Talk notes: a minibinder for a bacterial IMP dehydrogenase

The target is inosine-5-monophosphate dehydrogenase from Alphaproteobacteria, possibly one domain of it.

Target sequence: MTVRHILDTKGRDVLTATQTATVHDVARTLAEKKVGALVLLGPDGRLAGIVSERDVVRVIARSGVDSLSQTIDEVMTLKVTTCTQDTTVDEAMELMTNGRFRHLPVIENERVVGVVSIGDVVKQRIETVEREASEMRDYISAG

Starting binder, 65 residues: SNYSDEDVKEILKIALRRARRFYRRYGQYNGEEVIEQIRLLRRLLALYGDFYDDYDDDDDDDDDD

A model of the two together, with the target as the first chain:
Amino acid sequence: MTVRHILDTKGRDVLTATQTATVHDVARTLAEKKVGALVLLGPDGRLAGIVSERDVVRVIARSGVDSLSQTIDEVMTLKVTTCTQDTTVDEAMELMTNGRFRHLPVIENERVVGVVSIGDVVKQRIETVEREASEMRDYISAG
Amino acid sequence: SNYSDEDVKEILKIALRRARRFYRRYGQYNGEEVIEQIRLLRRLLALYGDFYDDYDDDDDDDDDD
């Protein structure tokens, strides 16, 4: 079971922010779209960064109300861990838990083709365990 | 500025609600990080004079973490 299956199930839409978006714009988009992070793409369409709700909170902690007018490129400093569609669900979980982040951009041919969250990975593991338990119960009952 | 304390409080309240939901569901995977975020959010809201405590958790499947 790999990241490819997660993307096939949840969809491949990548929500992005522009480099000139403000912290307020990002906060609003995160709330309206009900996502925990937005991807920043460079001029060539390649991954430039990621901005999360945690990043928004941290900049508010630093600069208060004045932070809301800052542009996101002024507040982004994080290196981004990525994966591929062939990354296993267990590998993706380990990357996010060890790295203490919640979102993992999926790269193919140097392009972002999707984003998986820790919630997506947990949901997939629960569904897999529940399906296997049900199949074992049915098998035992038939035998 | 063009923004007010109420704009900040709205953002922080939403973030706190989402962080608490995340901790409840996935805290065994990222517990230390989200606990730090919850503590920061509570401190920030207190600075704005707001001891928001949202235990009203009717529906939480809409957010994608």
């Amino acid at each position: 079971m790999t990241v490819r299956h997660i993307l096939d199930t949840k969809g491949r839409d990548v929500l992005t922010a522009t480099q000139t978006a403000t912290v307020h714009d990002v906060a609003r988009t995160l709330a309206e779209k009900k996502v925990g992070a937005l991807v920043l793409l460079g001029p060539d369409g390649r991954l430039a960064g990621i901005v999360s709700e945690r990043d928004v909170v941290r900049v508010i902690a630093r600069s208060g109300v004045d932070s809301l007018s800052q542009t996101i490129d002024e507040v982004m400093t994080l290196k981004v861990t990525t994966c591929t569609q062939d990354t296993t669900v267990d590998e993706a979980m380990e990357l996010m838990t060890n790295g203490r982040f919640r979102h993992l951009p999926v790269i193919e041919n140097e392009r972002v083709v999707g984003v998986v969250s820790i919630g997506d990975v947990v949901k997939q593991r629960i569904e897999t365990v529940e399906r296997e338990a049900s199949e074992m119960r049915d098998y035992i009952s038939a035998g | 500025s063009n923004y007010s304390d109420e704009d900040v409080k709205e953002i922080l309240k939403i973030a706190l609600r989402r962080a608490r939901r995340f901790y409840r569901r996935y805290g065994q995977y990222n517990g230390e990080e989200v606990i730090e975020q919850i503590r920061l959010l509570r401190r920030l809201l207190a600075l704005y004079g707001d001891f928001y405590d949202d235990y009203d958790d009717d529906d939480d499947d809409d957010d994608d973490d």

Every structure here, and every change in binding, was computed; nothing was measured.

The first trial carried three binder mutations, Tyr3Gln, Asn30Arg and Tyr48Gln. The thing to know about this set is that it was predicted to weaken the interaction with the target severely, so the starting design remained the incumbent. Before the change, Tyr3 in the N-terminal loop lay against target His24, Leu68 and Ser69, and the Asn30 side chain, on the long helix, hydrogen-bonded to the backbone of target Phe101. Tyr48 made only slight contact. The new side chains had no reliable placement. One likely problem is Arg30, which brought positive charge towards target Arg100 and Arg102.

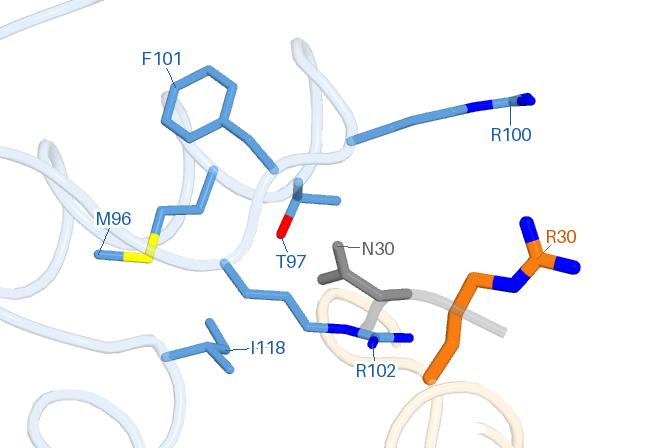
Asn30Arg, with the old side chain in gray, the new one in orange and target residues, including Arg100, Phe101 and Arg102, in blue. The close-ups each come from a single predicted structure, whose polar contacts are dashed; the text goes by what most predictions agree on, which may be fewer bonds.

Next came Val8Ser, Asp63Tyr and Asp65Asn. The predicted binding outcome, with the incumbent as the point of comparison, was a heavy loss, and the set was dropped. Val8, near the start of the helix, had packed against target Val65 and Leu68. In the C-terminal loop, the backbone of Asp65 had bonded to target His103 and Ser117, while Asp63 only grazed Lys34. No dependable pose emerged for the variant. Serine is smaller and more polar than valine, which probably suited that greasy patch poorly.

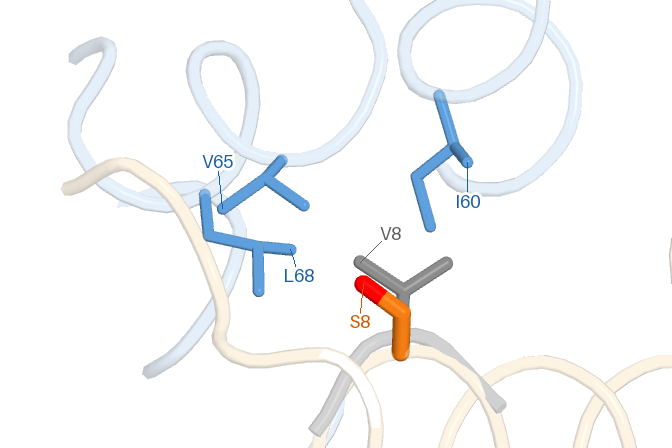
Val8Ser, laid onto the earlier design's pose, with target Ile60, Val65 and Leu68.

The following trial paired Glu10Ala on the helix with Asp61Glu in the C-terminal loop. Predicted affinity for the target: improved, plainly, and this pair became the incumbent. Neither position had a steady contact with the target before or after, so the contacts don't explain the gain.

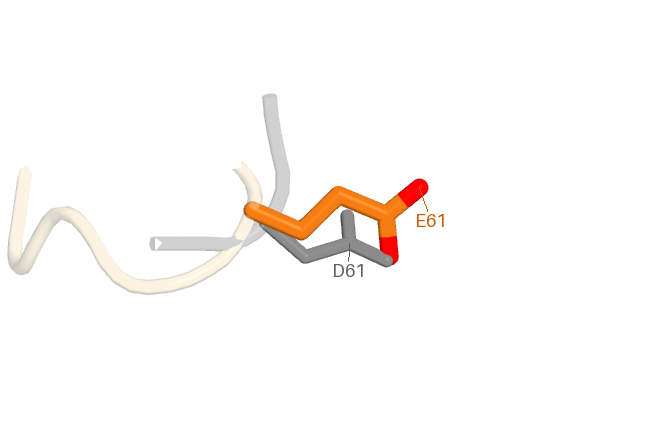
Asp61Glu, with no target residue close enough to be drawn.

On that background came Val8Ala, Ile14Ala and Glu36Asp, all on the helix. Relative to the incumbent, binding was predicted to deteriorate, though not drastically, and the incumbent stayed. Ala8 kept only a faint touch on target Val65 and Leu68. Ala14 lost the packing of Ile14 on target Ala31, and Asp36 lost the salt bridge that Glu36 had made with target Arg100. Elsewhere, Arg18 gave up a bond to the backbone of Leu30, while Ile11, Asn30 and Gln37 gained some packing. A plausible common thread is that all three new side chains were shorter than the old ones.

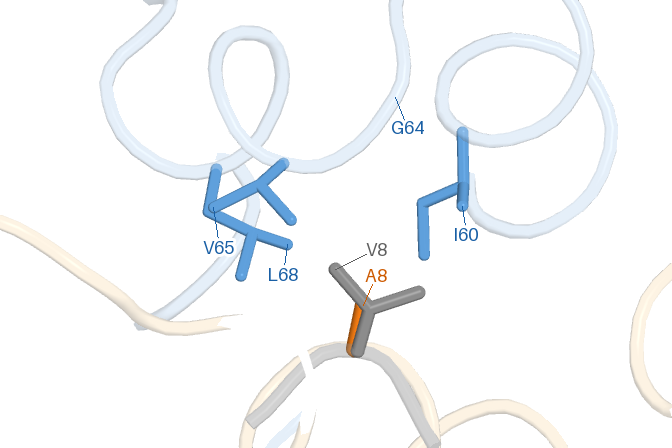
Val8Ala, with target Ile60, Gly64, Val65 and Leu68.

Then Asn2Pro, Asn30Val and Asp64Asn went in together. The thing to know about this set is that it was predicted to strengthen the interaction with the target, a clear step up, and it was carried forward. Val30 packed on target Ile118, where Asn30 had made only loose contacts. In the C-terminal loop, Asp64 had a salt bridge with target Lys10 but sat near the like-charged Asp120. Asn64 gave up that salt bridge, kept its backbone pairing with Lys34 and gained a side-chain bond to the backbone of Lys33. Some contacts of Phe22, Tyr29 and Glu33 were lost. Easing the repulsion from Asp120 may have helped, but the three mutations weren't separated.

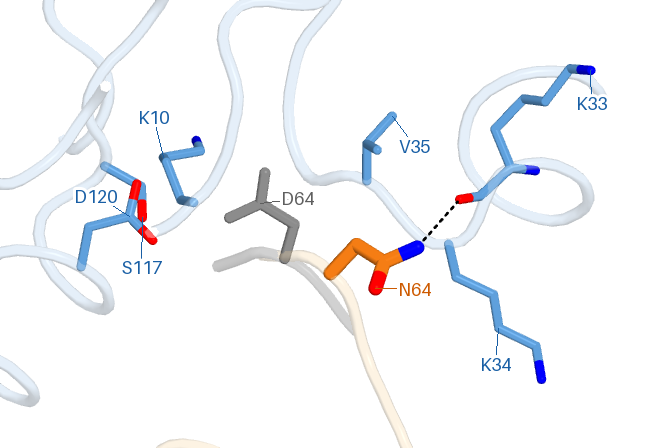
Asp64Asn, with target Lys10, Lys33, Lys34, Val35, Ser117 and Asp120.

Ser4Asp, Asp7Asn and Arg18Ser followed. The predicted outcome, set against the incumbent, was a large loss, and nothing was kept. Ser4 and Asp7 had made only marginal contacts. Arg18, on the helix, had done far more: a salt bridge with target Glu53, a side-chain bond to the backbone of Val35 and packing on Lys34. The variant's pose could not be trusted. Serine is short and uncharged, so it probably could not replace the pairing with Glu53.

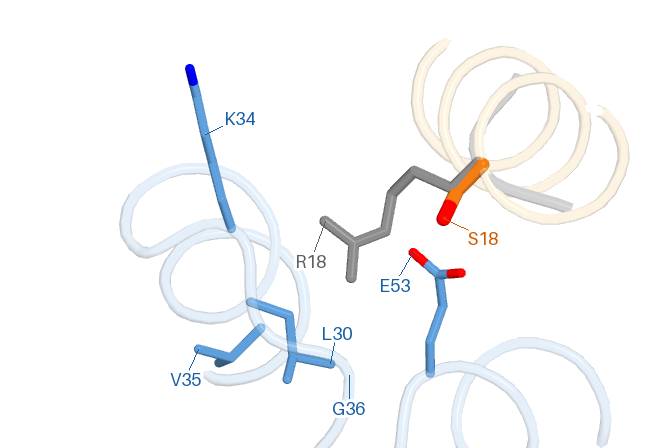
Arg18Ser, laid onto the earlier design's pose, with target Leu30, Lys34, Val35, Gly36 and Glu53.

The next set was Phe22Ile, Val30Pro and Asp65Phe. Predicted affinity for the target: maintained, about level, so the incumbent was retained. Position 22 swapped packing on target Ile118 for packing on Arg102. Pro30 lost the contact with Ile118, and Phe65 traded a hydrogen bond to His103 for packing on Gly119. Tyr29 regained Met93, and Glu33 regained its salt bridge with Arg102. These gains and losses may simply have offset one another.

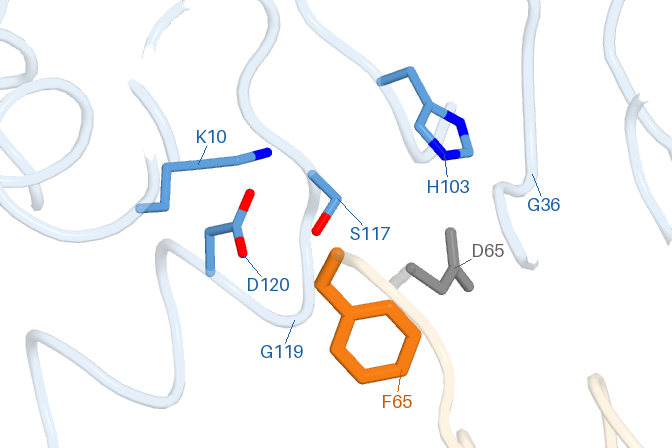
Asp65Phe, with target Lys10, Gly36, His103, Ser117, Gly119 and Asp120.

Two of those positions came up again in Phe22Val, Gln37Glu and Asp65Leu. Relative to the incumbent, binding was predicted to improve, a clear gain, and the set became the new incumbent. Val22 packed on target Arg102 instead of Ile118, and the backbone of Leu65 bonded to His103. Glu37 formed a salt bridge with Arg102 and packed on Arg54, despite the nearby negative charge of Glu53. Arg18, Tyr26 and Tyr29 also gained packing. The new charge pairing at position 37 is a reasonable part of the explanation, though not a proven one.

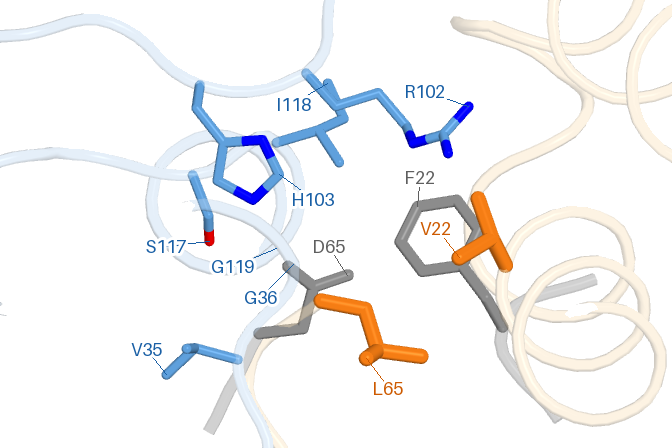
Asp65Leu and Phe22Val, with target residues including Arg102, His103, Ile118 and Gly119.

Tyr3His, Glu37Leu and Leu44Phe were then tried. The thing to know about this trio is that it was predicted to weaken the interaction with the target, and by a wide margin, so it went no further. Tyr3 had covered target His24, Leu68 and Ser69, Glu37 had paired with Arg102, and Leu44, farther along the helix, had packed on Ala61. None of the replacements could be placed with confidence. Leu37 has no charge to offer Arg102, which is one likely cost.

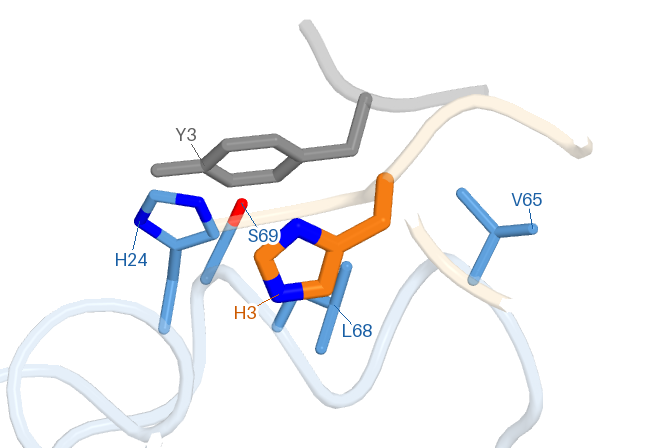
Tyr3His, laid onto the earlier design's pose, with target His24, Val65, Leu68 and Ser69.

Next were Glu32Trp, Glu33Arg and Leu41Tyr. The predicted outcome, with the incumbent as the yardstick, was another large loss, and the set was rejected. Glu32 had a salt bridge with target Arg100, and Trp32 had no steady contact. Glu33 had bridged Arg54 and Arg102; Arg33 bonded to the backbone of Thr97 but sat close to the like-charged Arg100. Tyr41 still packed on Val57. Replacing negative charge beside target arginines probably hurt.

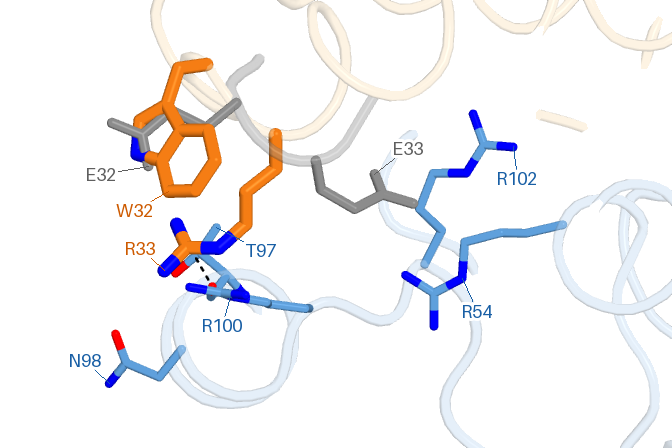
Glu33Arg and Glu32Trp, with target Arg54, Thr97, Asn98, Arg100 and Arg102.

Val8Tyr and Leu65Thr came as a pair. Predicted affinity for the target: much worsened, and the incumbent held. Val8 had packed on target Val65 and Leu68, and the backbone of Leu65 had bonded to His103. Neither new residue settled into a credible position. Tyrosine may be too large for the space that valine filled.

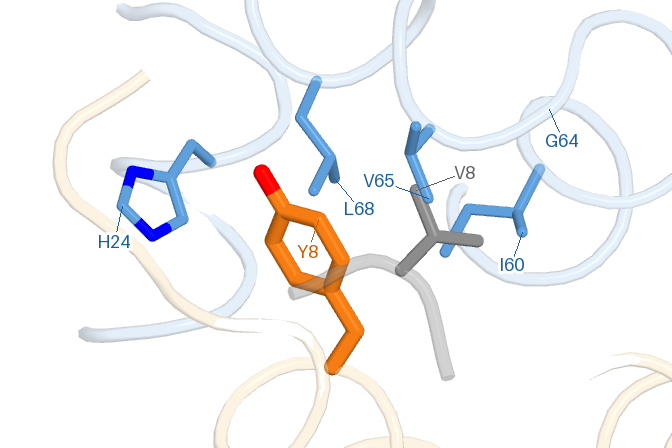
Val8Tyr, with target His24, Ile60, Gly64, Val65 and Leu68.

After that, Tyr29Trp, Tyr48Leu and Asp62Tyr. Relative to the incumbent, binding was predicted to deteriorate, a plain loss rather than a collapse, and the set was not adopted. Trp29 kept the packing on target Met93 and Val122 and the backbone bond to Thr97. Tyr62 gained packing on Lys34, while Leu48 lost a faint touch. Away from the mutations, Val22 let go of Arg102, and Asn64 lost its bonds to Lys34 and Ser117. Those lost loop bonds may account for some of the drop.

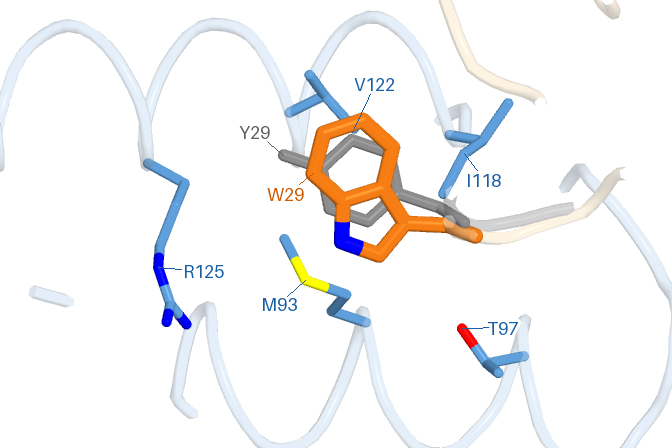
Tyr29Trp, with target Met93, Thr97, Ile118, Val122 and Arg125.

Tyr3Arg, Tyr29Val and Glu33Ala made the next trial. The thing to know about them is that together they were predicted to weaken the interaction with the target greatly, and the incumbent was unchanged. They replaced Tyr3 at His24 and Leu68, Tyr29 at Met93 and Val122, and Glu33 at Arg54 and Arg102. The resulting pose was unreliable. Ala33 cannot form the salt bridges that Glu33 made, a probable contributor.

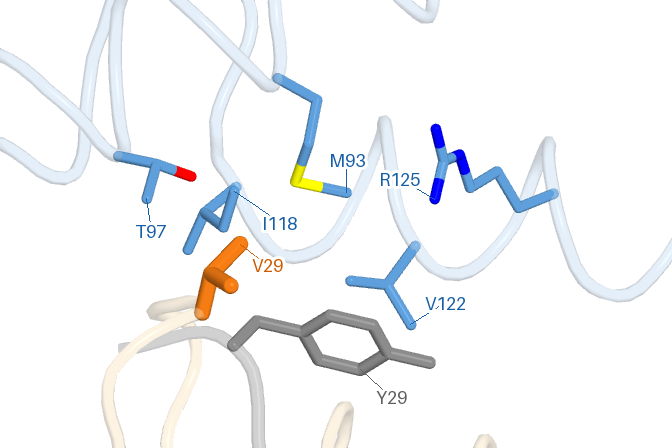
Tyr29Val, with target Met93, Thr97, Ile118, Val122 and Arg125.

Then Ser1Gly, Tyr3Phe and Glu36Arg. The predicted outcome against the incumbent was a severe loss, and the set was discarded. Ser1 had made light contact with the target, Tyr3 had its usual packing, and Glu36 had a salt bridge with target Arg100. No firm placement was found for the new residues. Phe3 was a modest change, whereas Arg36 put positive charge where Arg100 had met a negative one, and that is the likelier trouble.

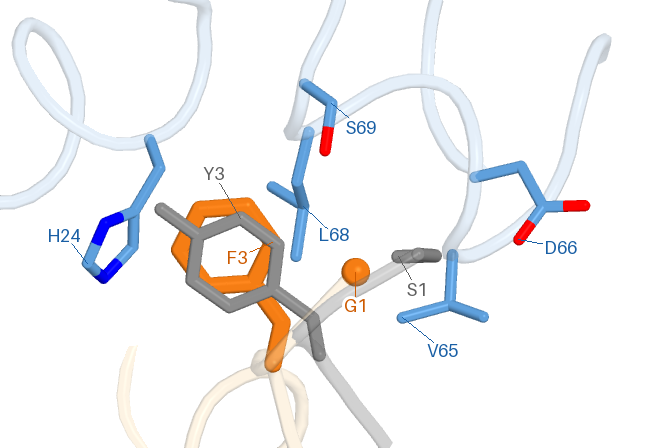
Tyr3Phe and Ser1Gly, with target His24, Val65, Asp66, Leu68 and Ser69.

Tyr3Leu, Tyr29Val and Glu37Trp followed. Predicted affinity for the target: far worse, leaving the incumbent in place. The set removed two tyrosines that packed on the target, along with Glu37 and its salt bridge to Arg102. The variant again lacked a trustworthy pose. Losing both aromatic rings may have cost packing at each site.

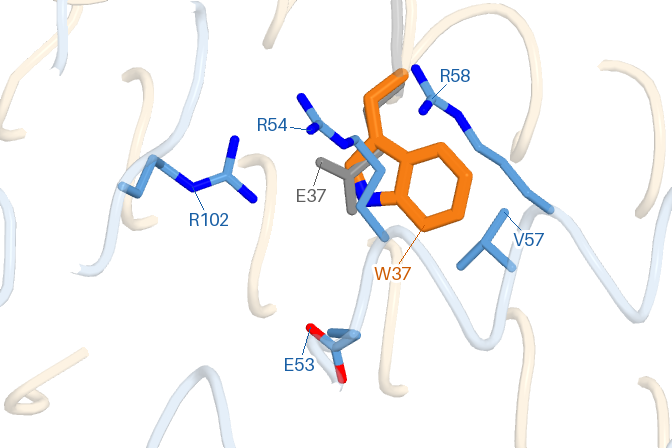
Glu37Trp, laid onto the earlier design's pose, with target Glu53, Arg54, Val57, Arg58 and Arg102.

A pair came next, Ala15Asn and Tyr29Ile. Relative to the incumbent, binding was predicted to deteriorate sharply, and neither mutation was kept. Ala15 had packed on target Glu53, and Tyr29 on Met93 and Val122. The modelled contacts of the replacements were too uncertain to read. Isoleucine is greasy but lacks tyrosine's ring, which may matter here.

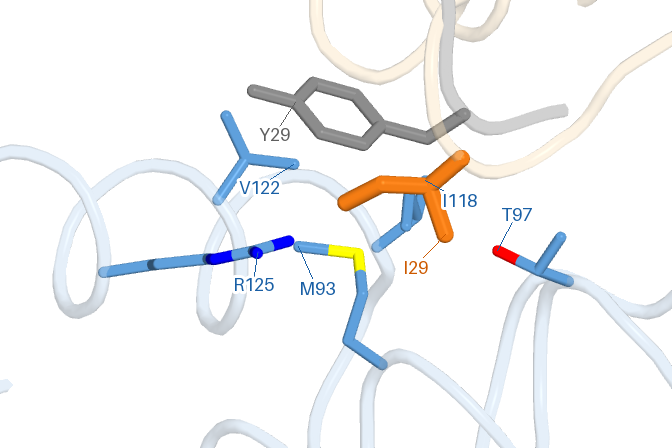
Tyr29Ile, laid onto the earlier design's pose, with target Met93, Thr97, Ile118, Val122 and Arg125.

Ile11Gln, Glu37Trp and Leu44Met were tried together. The thing to know about this set is that it, too, was predicted to weaken the interaction with the target strongly, so the incumbent carried on. Ile11 had packed on target Ala27 and Leu68, Glu37 had paired with Arg102, and Leu44 had packed on Ala61. The new side chains found no secure pose. Polar glutamine was probably a poor match for Ala27 and Leu68.

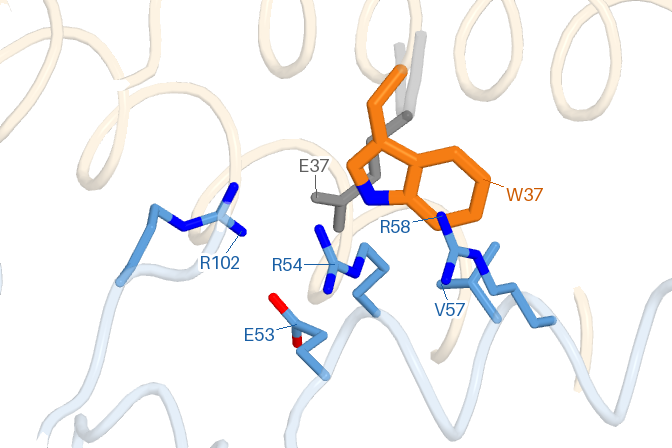
Glu37Trp, in the second set to contain it, laid onto the earlier design's pose, with target Glu53, Arg54, Val57, Arg58 and Arg102.

Finally, Arg18Ala and Asp63Glu. The predicted outcome, compared with the incumbent, was a large loss, and the pair was turned down. Ala18 had no steady contact in place of the salt bridge with target Glu53 and the bonds to the backbones of Leu30 and Val35. Glu63 lost the packing on Lys34. Tyr26 and Asn64 lost contacts as well. Alanine's lack of charge and reach is the simplest partial explanation.

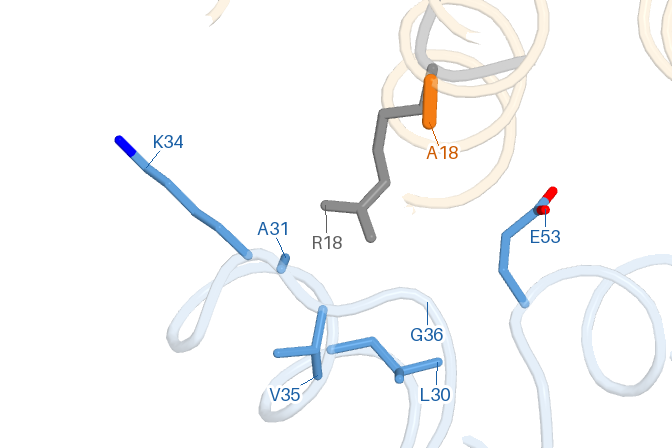
Arg18Ala, with target Leu30, Ala31, Lys34, Val35, Gly36 and Glu53.

The best design overall was therefore the one set by Phe22Val, Gln37Glu and Asp65Leu, on top of the two earlier improved sets. It was predicted to bind far better than the start.

Final binder: SPYSDEDVKAILKIALRRARRVYRRYGQYVGEEVIEEIRLLRRLLALYGDFYDDYDDDDDEDDNL

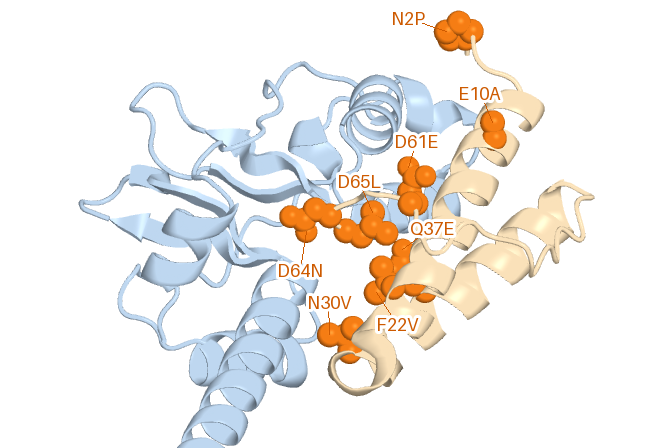
The whole final complex, with the target in pale blue, the binder in pale orange and the side chains that differ from the start as orange spheres.

So what does this target want from a binder? At one end, the predictions favor tyrosine at position 3 and compact, greasy side chains at 8 and 11, against target His24, Ala27, Val65 and Leu68. At position 8, alanine, serine and tyrosine all sat in losing sets. Position 18 calls for a long, positive side chain to meet Glu53; serine and alanine both came with large losses. Positions 32, 33, 36 and 37 favor glutamate facing Arg54, Arg100 and Arg102, so avoid positive charge there. Even the shorter aspartate at 36 came with a loss.

Tyrosine is favored at 29, beside Met93 and Val122, and leucine at 40, 41 and 44, along Val57 and Ala61. Valine served at 22 and 30. In the C-terminal loop, asparagine at 64 and leucine at 65 belonged to improved sets, with bonds to Lys34, Ser117, Asp120 and His103. Because mutations always came in groups, each of these preferences is a lead for single-mutation tests, not a settled rule.